Scientist: The target is a polymerase nucleotidyl transferase domain-containing protein, with this sequence: MTLEELKYKTESVFDKYPIKYAGVFGSFARGEEKSDSDVDIMIDYYRPFSLLDLIGLENNLKDLLQKKVDVVTENGASKYMKPNMLRDLKVFYGSR

The starting minibinder is: METKYELMLRFLEVLIRALAGSKEAKKFLERIRRKYRRQGKHIQDDVDQALDDARYLRDWAYQRHPGLLSDRARRELDDIIRRMQ

The predicted pose of the binder on its target:
Amino acid sequence: MTLEELKYKTESVFDKYPIKYAGVFGSFARGEEKSDSDVDIMIDYYRPFSLLDLIGLENNLKDLLQKKVDVVTENGASKYMKPNMLRDLKVFYGSR
Amino acid sequence: METKYELMLRFLEVLIRALAGSKEAKKFLERIRRKYRRQGKHIQDDVDQALDDARYLRDWAYQRHPGLLSDRARRELDDIIRRMQ
């Protein structure tokens, strides 16, 4: 699945939530994903946005993509790991 | 001296224990707990959102699994919600 396909398929799901941006990181962003790899997505959001909204977004993406999806918020990412995540980040919805 | 983050984790533990008789409910709640441990501290800046989430999950549990919630579990959930207020 290409980044263009990801963008096209997921746009309507992200539109349902107050998302500032969404981008891929990890193996998918580096072109190293395997068929069973998670799609690692980083988001930032506008308030209000709860943990249940995050889970709902993740479930909708999982159903749509038929893959495991892990959604991480920018402010929830480990300060230790965040620089690496941001370095690999390829934004496909909204803008940072 | 429990934070709202710690109160929500306790709330989820009570729910997971109470709903262990349903594999689907348990799996759902364990996923929420995992996300909460990783990210909830930063999302829970808004006190009303934490309280709203807890009330939603309690109502969901009452609606979907009324027979699994003992009187003790119901009292524990209500007590935690009260402390979040």

Colleague: All structures and outcomes here are computed rather than measured, so real binding may differ.

Scientist: Does F28H+I43Y make this a weaker binder?

Colleague: Not weaker, just about equivalent in the prediction. Binder F28 only grazes target I55, and histidine makes no lasting contact. In the binder's loop, I43 rests against target S50, L51 and T73, while tyrosine keeps only L51. A new backbone hydrogen bond between binder D45 and target R47 may compensate. The starting design remains the parent sequence, the one we build on.

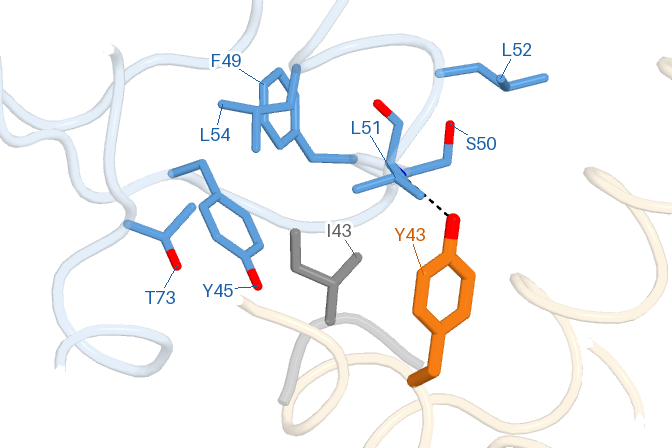
I43Y, with the old side chain in gray, the new in orange, and target residues including S50, L51 and T73 in blue. Each close-up shows one of several predicted models, with close polar atoms joined by dashes; only those that persist from model to model count as bonds in the text.

Scientist: Would D45E+L57A be considered affinity-maturing?

Colleague: No, it erodes predicted affinity, and no reliable complex emerges. Binder D45 has no steady partner, but L57 meets target L52. Alanine may leave too little hydrophobic bulk there or within the binder itself, though the two changes aren't separated.

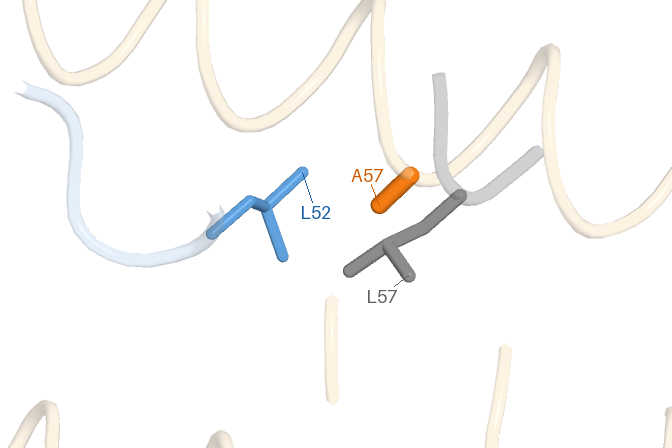
L57A beside target L52.

Scientist: Rate I32V+K35L+I43T+D46G as a modification to binding.

Colleague: Harmful, most likely, with the predicted placement uncertain. Binder K35 normally lies against target I55, forms salt bridges with E58 and D70, and hydrogen-bonds to the V71 backbone. Leucine cannot make those polar links, and glycine removes binder D46's salt bridge to target R47. Either loss could matter.

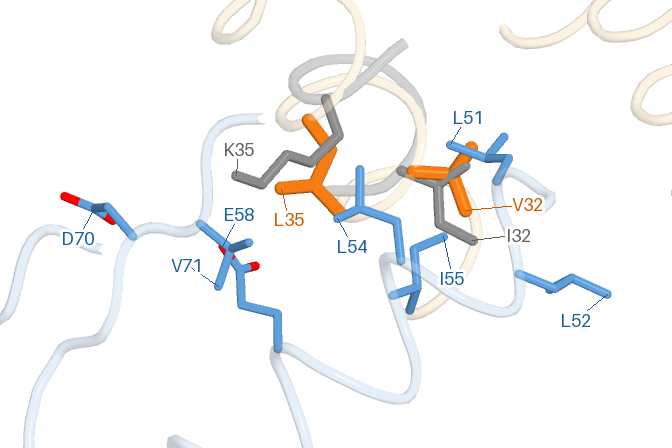
K35L and I32V near target I55, E58, D70 and V71.

Scientist: Is binding preserved, improved, or reduced following R31E+Y36D+D45N+D46Q?

Colleague: Reduced, according to the model, which finds no convincing fit. Binder R31 pairs with target E58, which glutamate would probably repel. Binder Y36 covers target L51, where aspartate would put a charge against a greasy side chain.

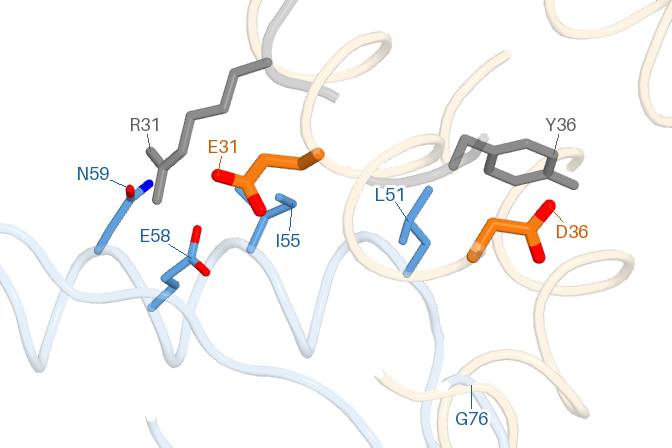
R31E and Y36D laid onto the parent's pose, near target L51, E58 and N59.

Scientist: How does binding shift, if at all, with K35Y+Q49F?

Colleague: It shifts downward in the prediction, leaving the bound arrangement unclear. Binder Q49 only brushes target P48 and S50, so I suspect the lost lysine: tyrosine has no positive charge to offer target E58 and D70.

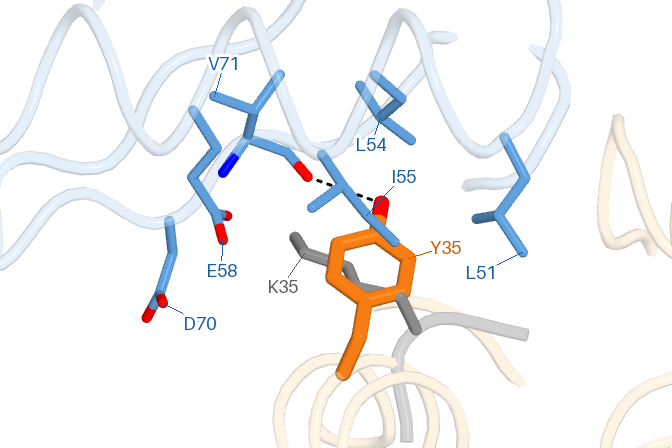
K35Y near target I55, E58 and D70.

Scientist: I wonder whether H42Y+I43V makes this a weaker binder.

Colleague: Not weaker; it is predicted to be about equal, so the parent sequence stands. Tyrosine keeps binder H42's contact with target G76 but loses its hydrogen bond to the N75 backbone. Valine, shorter than isoleucine, only skims the target. Those original contacts seem dispensable.

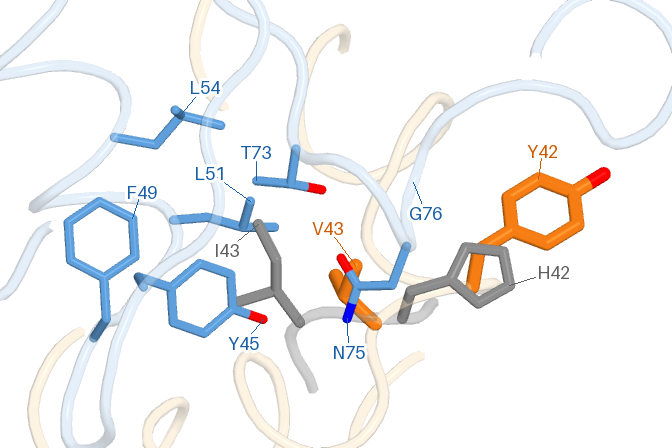
I43V and H42Y near target T73, N75 and G76.

Scientist: Would H42N+I43M count as affinity-maturing?

Colleague: Yes, it matures predicted affinity and becomes the parent sequence. Binder N42 touches target G76, as tyrosine did. M43 gives up target S50 but keeps L51 and T73 and adds Y45, N75 and G76, while binder D46 gains a hydrogen bond to target Y45. Flexible methionine may follow this uneven surface better than branched or aromatic residues, though asparagine could contribute.

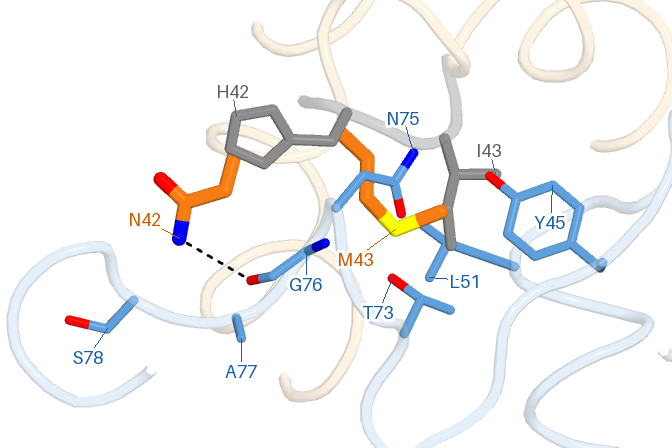
I43M and H42N near target Y45, L51, T73, N75 and G76.

Scientist: How would you rate I32K+K35R+Q39K+L57G?

Colleague: Very harmful, the prediction suggests, with no dependable docking. Binder I32 sits on target L52 and I55, a poor place for a charge. Binder Q39 hydrogen-bonds to the backbone of target V71 and T73, which lysine may not reproduce. Arginine may also fit K35's site badly, and glycine could loosen the binder's third helix.

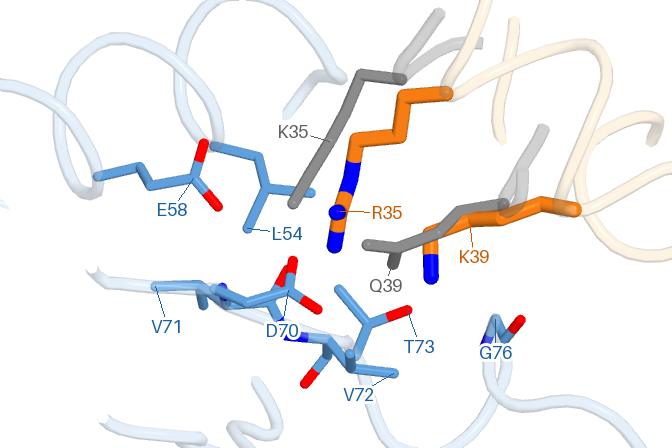
K35R and Q39K laid onto the parent's pose, near target E58, D70, V71 and T73.

Scientist: Does I32L+Q39M+M43N+Q44P preserve, improve, or reduce binding?

Colleague: Predicted binding is roughly preserved, and the parent sequence stays. Binder L32 adds target L51 to L52 and I55, and M39 also turns to L51, giving up glutamine's backbone bonds. Binder N43 retains only target N75, and P44 makes no steady contact. Gains and losses may cancel.

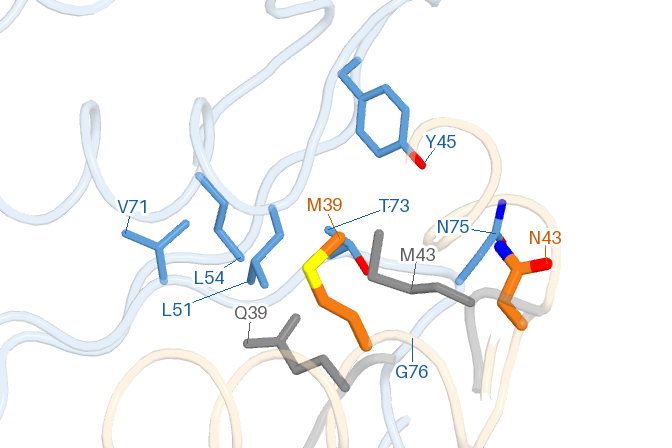
Q39M and M43N near target L51, V71, T73 and N75.

Scientist: Could you tell me how binding shifts with R31Q+I32L?

Colleague: It shifts upward in the model, and both changes carry forward. Binder Q31 trades arginine's salt bridge with target E58 for a hydrogen bond, still bonds to N59, and leans on I55. Binder L32 touches target L51 and L52 instead of L52 and I55, while binder F28 settles onto I55. Better coverage of this hydrophobic patch may outweigh the lost charge pair.

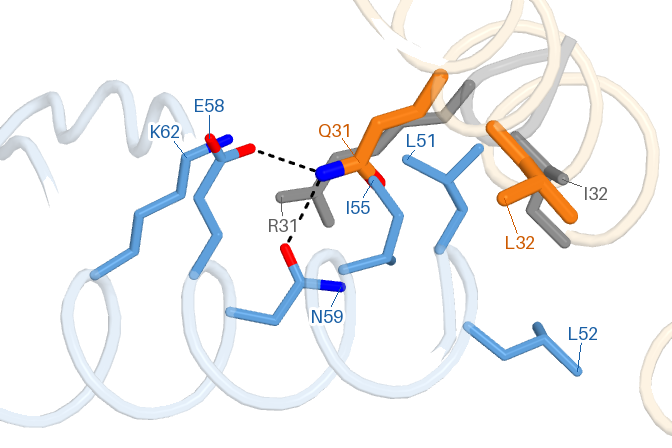
R31Q and I32L near target L51, L52, I55, E58 and N59.

Scientist: Might Q39E+M43F make this a weaker binder?

Colleague: Yes, a far weaker one in the prediction, with no trustworthy complex. Glutamate cannot donate hydrogen bonds as binder Q39 can near the backbone of target V71 and T73, and it brings negative charge toward D70. Rigid phenylalanine may also fit poorly where M43 meets target Y45, L51 and T73.

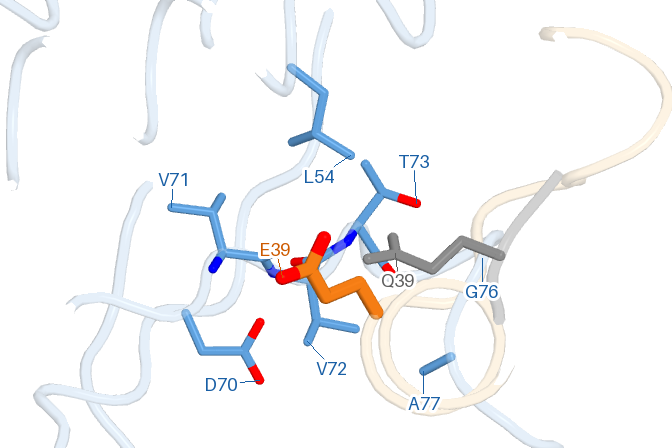
Q39E laid onto the parent's pose, near target D70, V71 and T73.

Scientist: Would you consider M1P+F11V+D52Y+Y56I affinity-maturing?

Colleague: Yes, predicted affinity rises greatly, making this the parent sequence. Binder D52 has no steady partner, whereas Y52 lies against target P48 and S50. I56 keeps the old tyrosine's contact with target L52 and adds S50. Broader packing by the third helix plausibly helps, even though binder M43 leaves target Y45, L51 and T73. Binder positions 1 and 11 make no steady contact but could act through the fold.

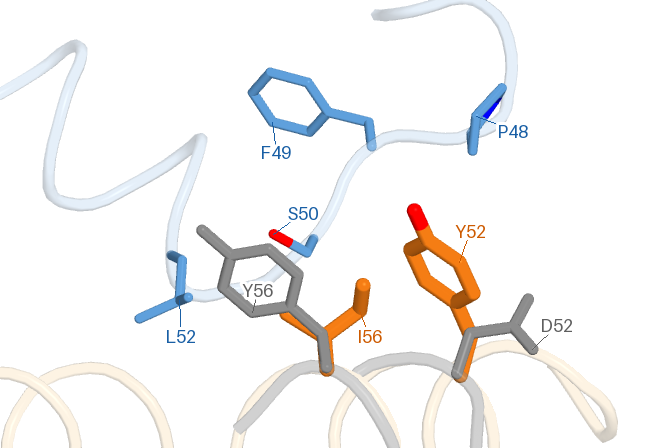
Y56I and D52Y near target P48, S50 and L52, with the old binder laid onto the new pose.

Scientist: Rate F28W+L32Y+Y36F+Y52L for its effect on binding.

Colleague: Strongly harmful, by the prediction. Binder positions 28, 32 and 36 keep their hydrophobic partners, but leucine at 52 loses tyrosine's hold on target P48 and S50. Binder Q39 also loses its bond to the target V71 backbone. The missing ring may be responsible, or the larger W28 and Y32 may nudge the second helix.

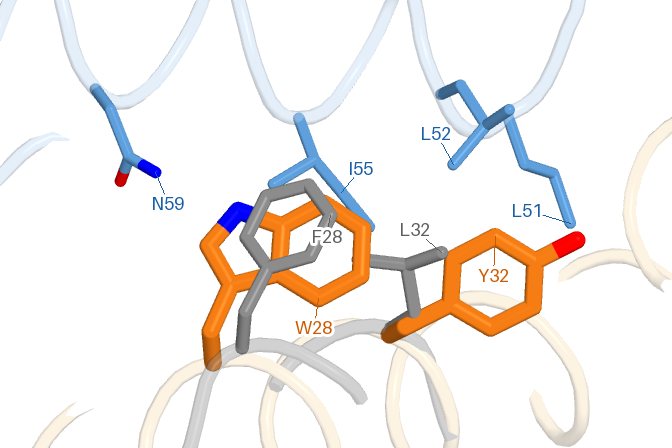
L32Y and F28W near target L51, L52 and I55.

Scientist: Is binding preserved, improved, or reduced after L29V+Y36F+Q39L+A50F?

Colleague: Improved, as modelled, so this design becomes the parent sequence. Binder F36 still covers target L51, suggesting the tyrosine hydroxyl is unnecessary. L39 stays against target V72 and G76 but gives up glutamine's hydrogen bonds. Binder positions 29 and 50 have no steady target contact before or after. The contacts don't explain this gain.

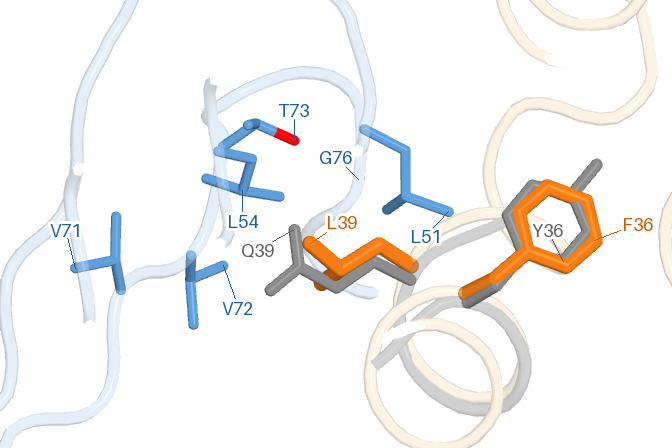
Q39L and Y36F near target L51, V72 and G76.

Scientist: Which way, if any, does binding shift with L32F+K35N+F36W+Y52V?

Colleague: Sharply downward in the prediction, with no clear binding mode. Asparagine lacks the charge and reach that binder K35 offers target E58 and D70. Larger side chains at binder 32 and 36 may crowd target L51, and valine probably cannot span target P48 and S50.

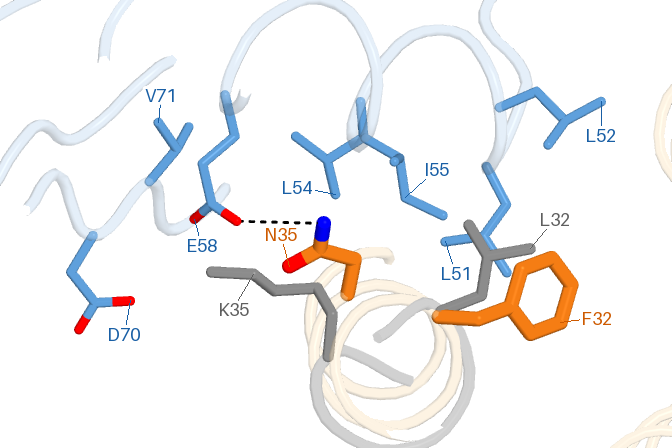
K35N and L32F near target L51, I55, E58 and D70.

Scientist: Can you tell me if F36L+Q49L makes this a weaker binder?

Colleague: Yes, it is predicted to be much weaker. Unlike phenylalanine, binder L36 hardly reaches target L51. Binder L32 also loses L51, and F28 and Q31 lose target I55. Binder L49 touches target S50 but cannot make glutamine's hydrogen bond to the F49 backbone. Both the ring and that bond may help seat the helices.

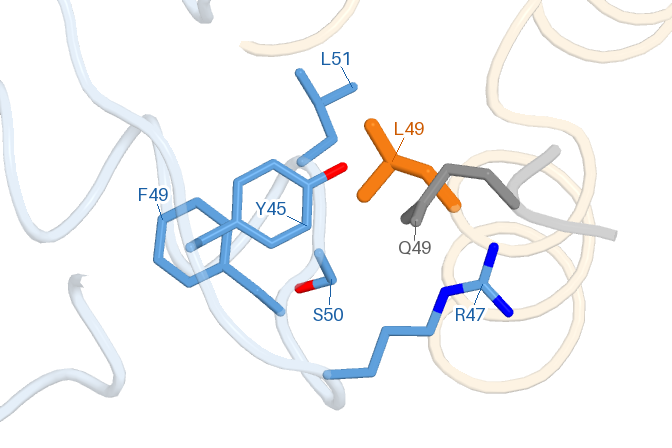
Q49L near target R47, F49 and S50.

Scientist: Is L32I+K35R+R38N+Q49M an affinity-maturing combination?

Colleague: No, it severely erodes computed affinity, and the binder's position becomes uncertain. Asparagine cannot keep binder R38's salt bridge to target D70, nor methionine Q49's bond to target F49. K35R keeps the charge, but its broad tip may not suit the site by target V71.

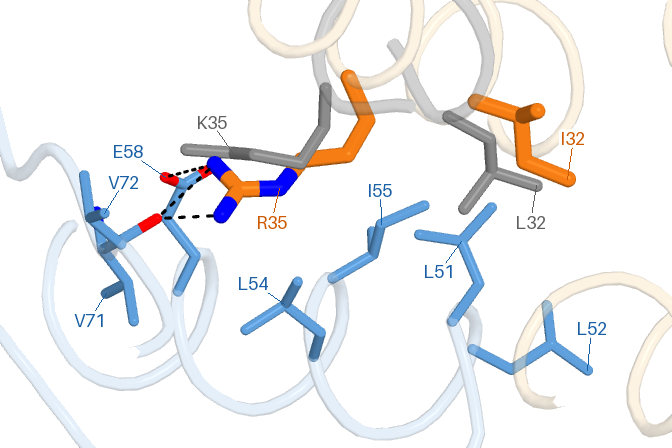
K35R and L32I near target L51, I55, E58 and V71.

Scientist: What is your rating of M8R+D46W+Q49Y+I56Y?

Colleague: Very harmful, most likely; the model cannot place it reliably. Bulky rings replace binder D46's salt bridge to target R47, Q49's bond to target F49, and I56's compact fit on target S50 and L52. Earlier designs accommodate Y56, so I suspect the other changes more, including the charge at binder 8 near target L51.

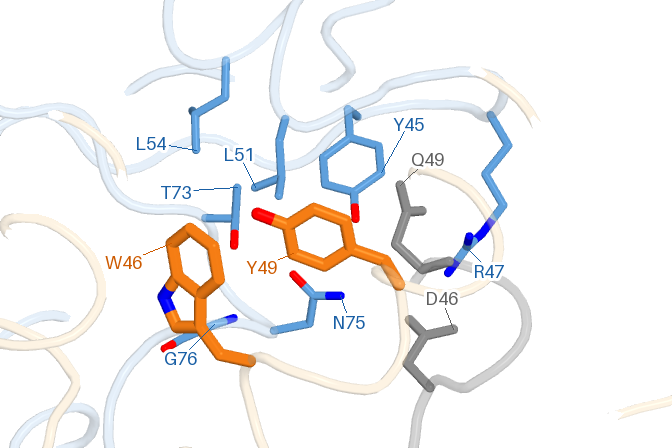
Q49Y and D46W near target Y45, R47 and L51.

Scientist: Following L12E+L39M+Q49G+D53N, is binding preserved, improved, or reduced?

Colleague: Greatly reduced, in the prediction. Binder M39 leaves target V72 and G76 for L51, and G49 loses the bond to target F49. Binder N53 keeps aspartate's links to target L51 but loses S50. Binder position 12 has no steady target contact, so any harm from glutamate may come through the fold.

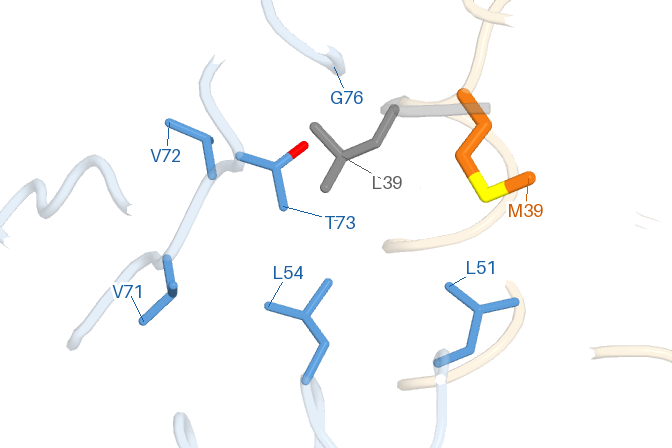
L39M near target L51, V72 and G76.

Scientist: Which design comes out best overall?

Colleague: The one combining H42N+I43M, R31Q+I32L, M1P+F11V+D52Y+Y56I and L29V+Y36F+Q39L+A50F. It is predicted to bind far better than the start, with a confidently modelled interface. Its sequence is: PETKYELMLRVLEVLIRALAGSKEAKKFVEQLRRKFRRLGKNMQDDVDQFLYDARILRDWAYQRHPGLLSDRARRELDDIIRRMQ

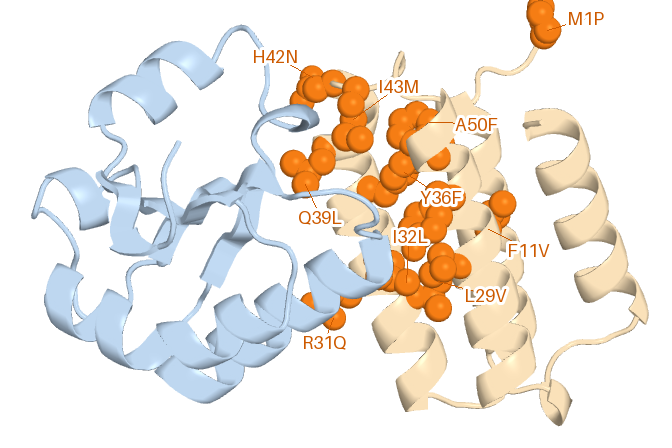
The final complex, with the target pale blue, the binder pale orange, and side chains that differ from the start as orange spheres.

Scientist: What does this target want from a binder?

Colleague: The predictions favor hydrophobic cover for target L51, L52 and I55, supplied by binder F28, L32, F36, I56 and W60. Around that, they favor tyrosine at binder 52 against target P48 and S50, and accept leucine at 39 against target V72 and G76.

They also favor a polar rim. Binder K35 bridges target E58 and D70, R38 pairs with target D70, and D46 with target R47. Binder Q31 hydrogen-bonds to target N59, while binder N42, Q49 and D53 bond to the target backbone at G76, F49 and L51, respectively.

The predictions argue against putting charges on the hydrophobic patch, aromatic rings at binder 32, or smaller aliphatic residues in place of F36 and Y52. Every design replacing binder K35, D46 or Q49 also fares worse. Since changes always come in groups, each position's role remains an inference.